The target is an RNase H family protein from Solanum.

Target sequence: MEVMKNFTESQDKRIGSSIEKMGDRDRSDVRGQVYSILESPVFELYTTEQRIKAAMILCKDDKKMELFLRMGEHDRQTMMWMAVHDKL

Starting binder sequence: SEAEIGAELYAIAREAKAILDDLIDQIAASKSKKEKKELLKEGEAVIKEGKAALKEVAKENGLDPNSSSRYKLLEAIFDDVGENFVEKAKALI

Computed backbone of the complex, before any changes:
């Protein structure tokens, strides 16, 4: 199915392009994505203060944001714990 | 599956945290220092029982609590939950 293949390729390119183009506005959008993930149910055991601290640590480093957005769920949980505990 | 085991462990921690959050609300509403201290002790028991339940369920599902990175991470997160409860409770007393 040509349409389904093009859709899948477009989603993959969009994720990669978002990470690769880190201008001021694009960086703001990526930071919103990071914080949105940190507010998901996966992180409900953390306090709001812990989520904000992790967001600040992750969002000030483009490489950390890139890794976090590409990680699987268990790795994101590990990276969140490390951020909260100053191990990044 | 490890994902299903992780979800079961996470659910136990969520239940314990919900009980602790309710205990914080009760401590905040109490006008008795004696009652506040009793509620703190109840929360400490919930933390201990929750941690024991996490370990038991992990073992039942084949996760060695001494070597499983998935279990160790959740235990560390739950330790934070417990520490946050005790800190908040003591501040209200």
């Amino acid at each position: 199915m040509e349409v389904m293949k093009n859709f899948t390729e477009s989603q993959d390119k969009r994720i990669g392009s978002s990470i690769e183009k880190m201008g001021d506005r694009d960086r703001s959008d990526v930071r919103g994505q990071v914080y949105s993930i940190l507010e998901s149910p996966v992180f409900e055991l953390y306090t709001t203060e812990q989520r904000i601290k992790a967001a600040m640590i992750l969002c000030k480093d483009d490489k950390k944001m890139e890794l976090f957005l590409r990680m699987g769920e268990h790795d994101r949980q590990t990276m969140m714990w490390m951020a909260v505990h100053d191990k990044l | 599956s490890e994902a299903e085991i992780g979800a079961e462990l996470y659910a136990i921690a969520r239940e314990a945290k919900a009980i602790l959050d309710d205990l914080i609300d009760q401590i905040a509403a109490s006008k008795s220092k004696k009652e506040k201290k009793e509620l703190l002790k109840e929360g400490e028991a919930v933390i201990k029982e929750g941690k024991a339940a996490l370990k038991e369920v992990a073992k039942e599902n084949g996760l060695d609590p001494n070597s499983s990175s998935r279990y160790k991470l959740l235990e560390a997160i739950f330790d934070d939950v417990g520490e946050n409860f005790v800190e908040k409770a003591k501040a209200l007393i």

All structures and outcomes here come from computational predictions, and no affinity has been measured.

The first variant combines A76W and D80Y in the binder's third helix, and the modelled interaction gets much weaker. In the parent, Ala76 rests against the target's Trp81 and Asp80 hydrogen-bonds to the target's His85. The variant cannot be placed reliably. Two large rings may crowd this surface, though their effects cannot be separated.

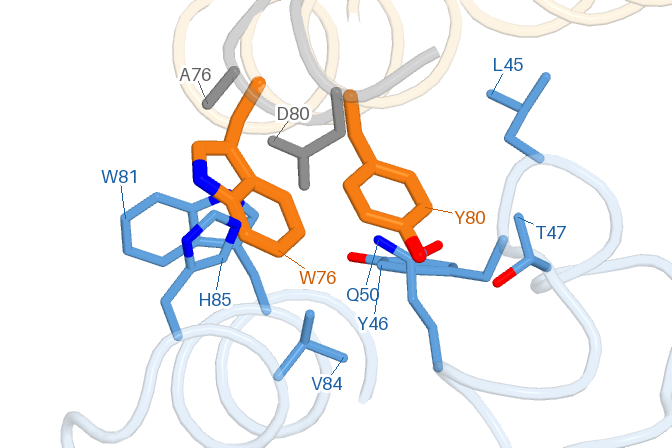
A76W and D80Y are overlaid on the parent's pose near the target's Trp81 and His85, with old side chains gray, new ones orange and target residues blue. Throughout, dashed lines are the polar contacts of just the one model drawn; a bond that most other predictions lack is treated as absent in the text.

With K17R in helix 1 and R70H in helix 3, predicted affinity is far lower. The parent's Lys17 lies against the target's Leu45, and its Arg70 against the target's His74. No dependable pose emerges, so either substitution could be responsible.

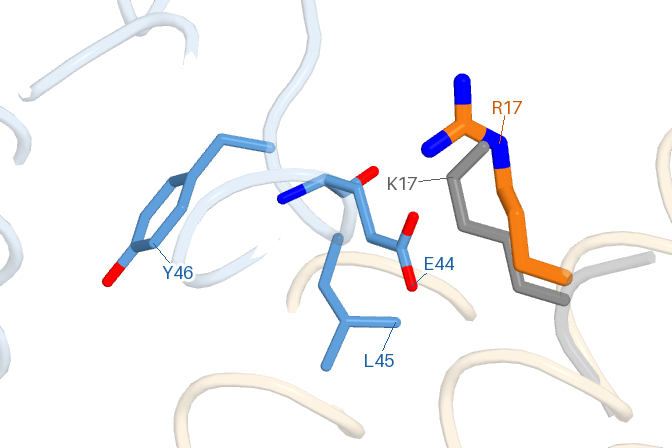
K17R is overlaid on the parent's pose beside the target's Glu44, Leu45 and Tyr46.

Pairing A13L in helix 1 with S69I in helix 3 greatly weakens the modelled interaction. Ala13 originally contacts the target's Leu45, while Ser69 only grazes the target's His74. The variant's placement is uncertain, but larger hydrophobic side chains may simply lack room here.

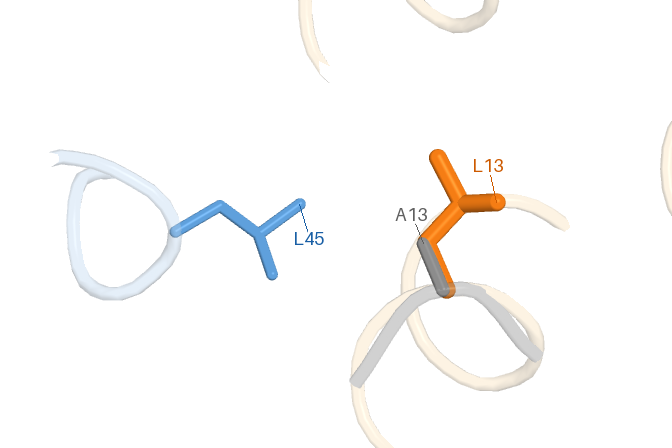
A13L is shown with the target's Leu45.

A13K and K17P together give a much lower predicted affinity. Both positions meet the target's Leu45 in the parent, and the variant has no reliable pose. Lysine would put a long, charged side chain beside that hydrophobic residue, and proline tends to disrupt helices, so both are plausible causes.

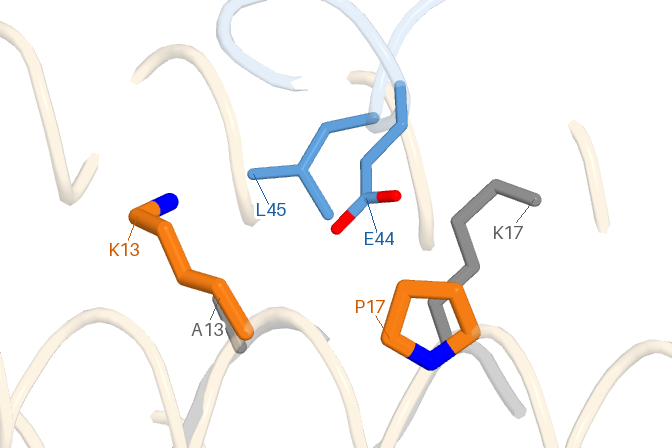
A13K and K17P are overlaid on the parent's pose near the target's Glu44 and Leu45.

I77V, in helix 3, leaves predicted affinity about the same. Valine is one carbon smaller than isoleucine but still reaches the target's Leu45 and Tyr46, suggesting that either branched side chain suits this hydrophobic patch. The parent keeps Ile77.

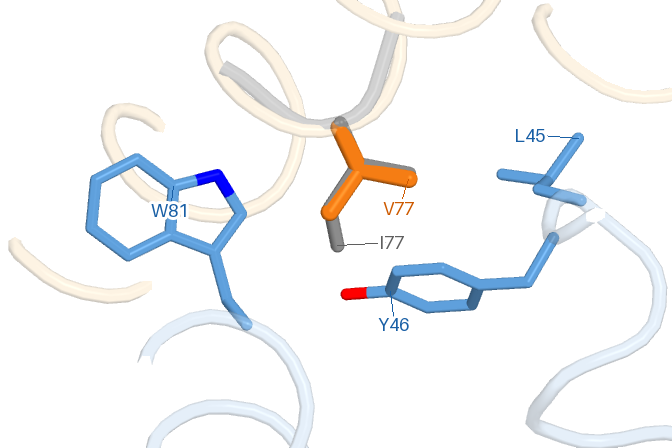
I77V is shown with the target's Leu45, Tyr46 and Trp81.

When K17R is paired with L73T in helix 3, the modelled interaction gets much weaker. Arg17 keeps the contact with the target's Leu45 and adds hydrogen bonds to the backbone of Glu44 and Leu45. Leu73 nestles against the target's Gln77, Thr78 and Trp81, whereas Thr73 touches Gln77, hydrogen-bonds to Thr78 and loses Trp81. The lost hydrophobic packing may outweigh the new bonds, although neither substitution is tested alone.

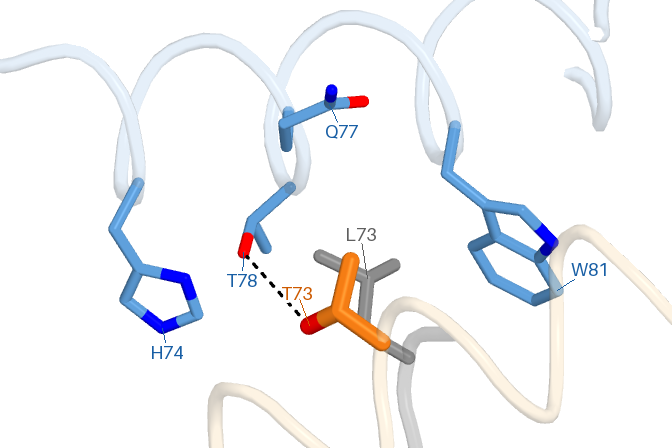
L73T is shown with the target's His74, Gln77, Thr78 and Trp81.

Combining R14H in helix 1 with R70Y makes predicted affinity far lower. In the parent, Arg14 forms a salt bridge with the target's Glu44 and Arg70 leans on the target's His74. The variant's pose is unresolved. Histidine, shorter and mostly neutral, would struggle to preserve the bridge, but replacing the flexible Arg70 with a ring may also matter.

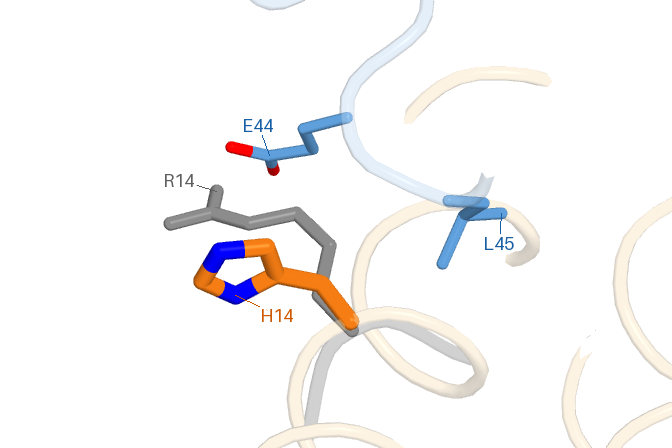
R14H is overlaid on the parent's pose near the target's Glu44 and Leu45.

L73Y alone weakens the modelled interaction sharply. The leucine's fit against the target's Gln77, Thr78 and Trp81 gives way to an uncertain pose. Taken with the threonine variant, this suggests that the site favors leucine's size and shape.

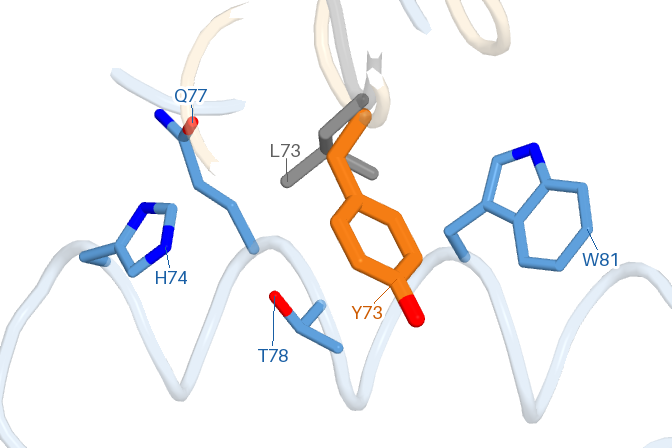
L73Y is shown with the target's His74, Gln77, Thr78 and Trp81.

For K17E with L73M, predicted affinity is much lower. The variant has no trustworthy placement. Glutamate at 17, where lysine meets the target's Leu45, could repel the target's nearby Glu44, and unbranched methionine may fit the target's Trp81 less well than leucine does. The pairing leaves the cause open.

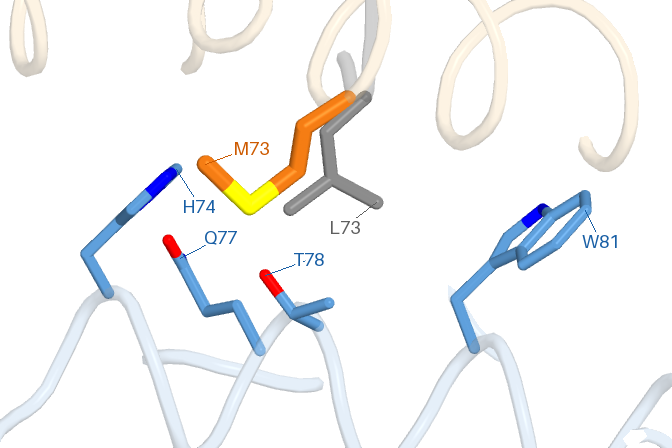
L73M is overlaid on the parent's pose among the target's His74, Gln77, Thr78 and Trp81.

E87A, late in helix 3, has little effect on the modelled interaction. Neither side chain makes a lasting contact with the target. The binder's Asn84 gains a contact with the target's Thr47 without evident benefit, and the parent is retained.

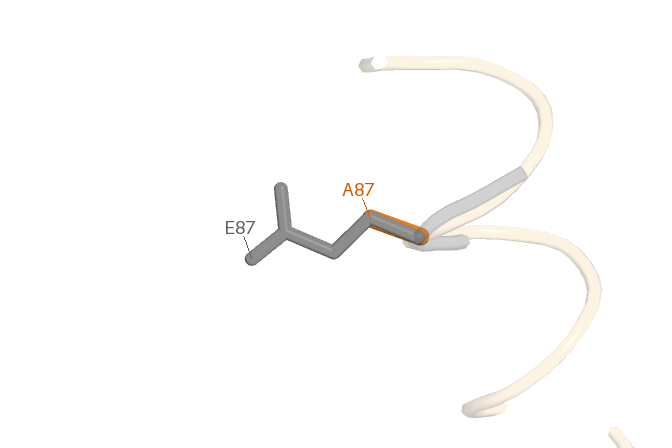
E87A is shown, with no target residue close enough to draw.

With Y10H in helix 1, predicted affinity is higher. Tyr10 hydrogen-bonds to the backbone of the target's Pro41, Val42 and Glu44 and lies against Val42, Glu44 and Leu45. His10 hydrogen-bonds to Glu44 and stays against Leu45. The smaller polar ring may fit this loop more comfortably, although the reduced set of contacts does not itself explain the gain. This variant becomes the parent.

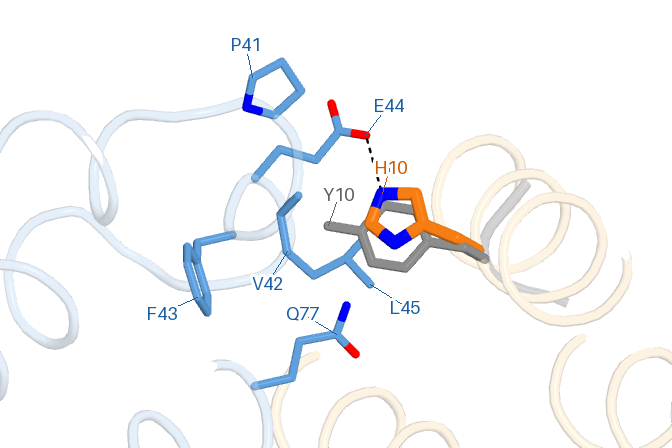
Y10H is shown with the target's Pro41, Val42, Glu44 and Leu45.

N66K, in the loop before helix 3, leaves the modelled interaction essentially unchanged. Neither asparagine nor lysine steadily engages the target, so the added charge appears to find no partner. Asn66 stays.

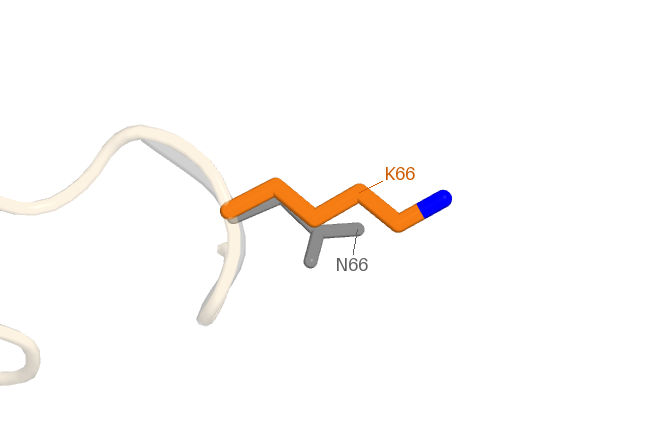
N66K is shown, with no target residue near enough to include.

D64T, in the same loop, is combined with I77V, and the modelled interaction gets stronger. Position 64 has no stable target contact before or after, and Val77 preserves the packing on the target's Leu45 and Tyr46. Along helix 3, Leu73 now touches the target's His74, Asp80 packs against the target's His85, and Asn84 meets the target's Thr47. Since I77V was neutral in the earlier parent, D64T may help the helix settle, but it is never tested alone. Both substitutions join Y10H in the new parent.

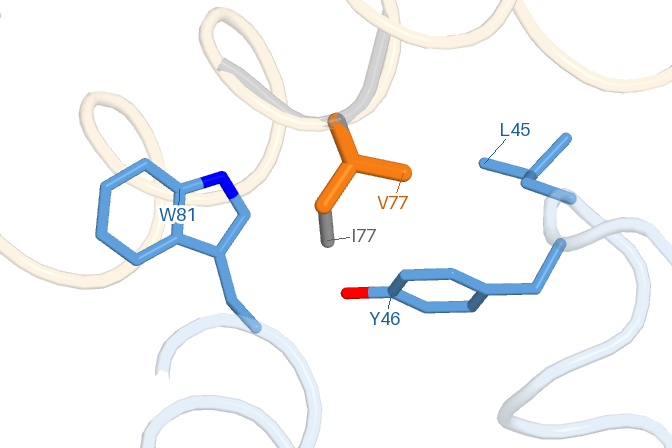
I77V is shown beside the target's Leu45, Tyr46 and Trp81.

L9I, in helix 1, lowers predicted affinity. Neither residue has a sustained target contact, so the interface offers no direct explanation. Isoleucine branches closer to the backbone and might disturb the helix next to the binder's His10. Leu9 stays.

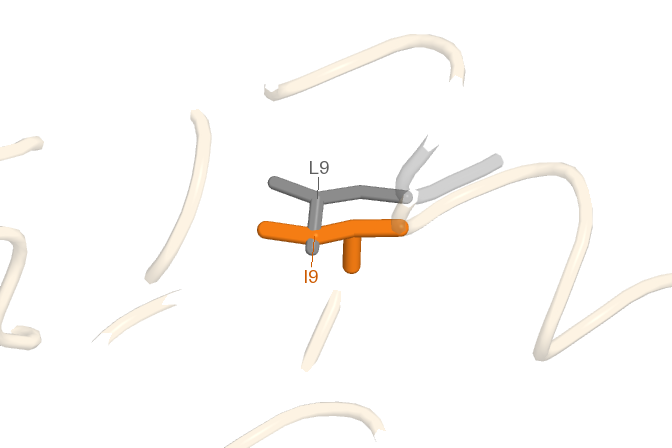
L9I is shown, with no target residue within drawing range.

With K41A in helix 2, predicted affinity holds about level. Neither side chain engages the target steadily. The binder's Asn84 loses its hydrogen bond to the target's Gln50, which suggests that this bond is dispensable. The parent is kept.

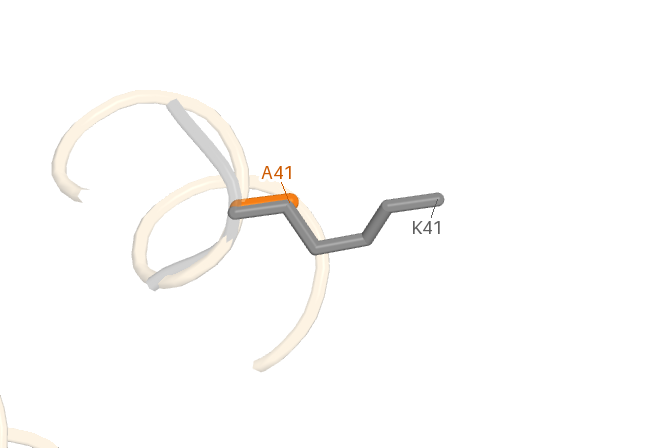
K41A is shown, with no target residue close by.

E56K reverses a charge in helix 2, and the modelled interaction stays about as strong. This position has no regular target partner in either form. The binder's Asp80 stops packing against the target's His85 at no clear cost, and the substitution is not carried forward.

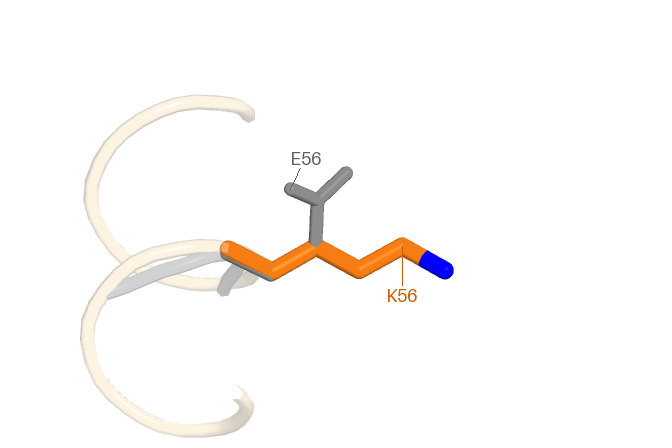
E56K is shown, with no target residue near enough to draw.

L9I together with K55E in helix 2 makes the modelled interaction weaker. Neither position contacts the target consistently, yet packing is lost between the binder's His10, Asp80 and Asn84 and the target's Glu44, His85 and Thr47, respectively. L9I alone also lowers predicted affinity, so it could account for the result.

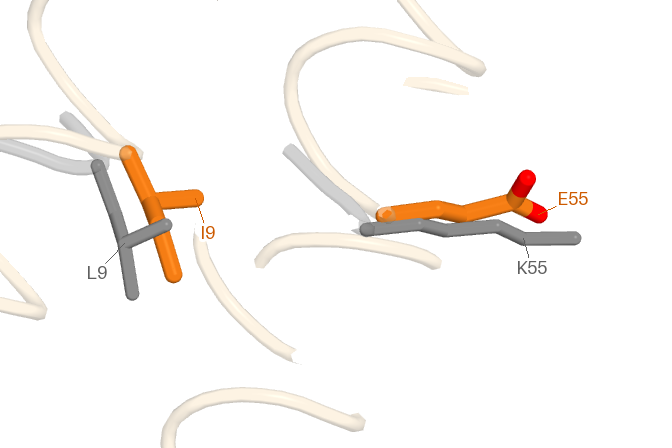
L9I and K55E are shown, with no target residue close enough to include.

The best design carries Y10H, D64T and I77V. Its modelled interface is confident, and its predicted affinity is much higher than that of the starting binder.

Final binder sequence: SEAEIGAELHAIAREAKAILDDLIDQIAASKSKKEKKELLKEGEAVIKEGKAALKEVAKENGLTPNSSSRYKLLEAVFDDVGENFVEKAKALI

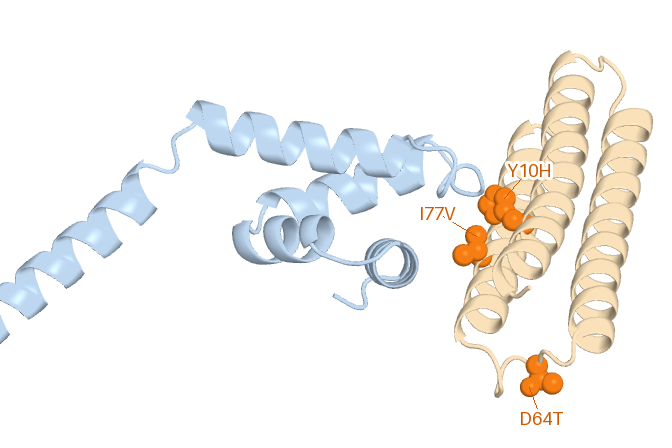
The final complex has the target in pale blue, the binder in pale orange and the Y10H, D64T and I77V side chains as orange spheres.

The predictions favor a binder that surrounds the target's Leu45 using helices 1 and 3. His10, Ala13, Lys17, Val77 and Val81 all meet that residue, and Val77 also reaches the target's Tyr46. Position 77 accepts either branched hydrophobic residue tried. The target's neighbouring Glu44 is served by a hydrogen bond from histidine at 10, which is favored over tyrosine, and a salt bridge from arginine at 14.

On the target's helical surface, the predictions favor leucine at binder position 73, set against His74, Gln77, Thr78 and Trp81, with a small alanine at 76 beside Trp81. Polar residues line the edges: the binder's Ser69 and Arg70 meet His74, Asp80 meets His85, and Asn84 meets Thr47 and Gln50.

The clearest substitutions to avoid are tyrosine at 73 and isoleucine at 9, each of which lowers predicted affinity on its own. Bulkier residues at 13, 69, 76 and 80 and replacements of Arg14, Lys17 or Arg70 also look unfavorable, though that evidence comes only from paired substitutions. Away from the interface, the changes tried at 41, 56, 66 and 87 make little predicted difference.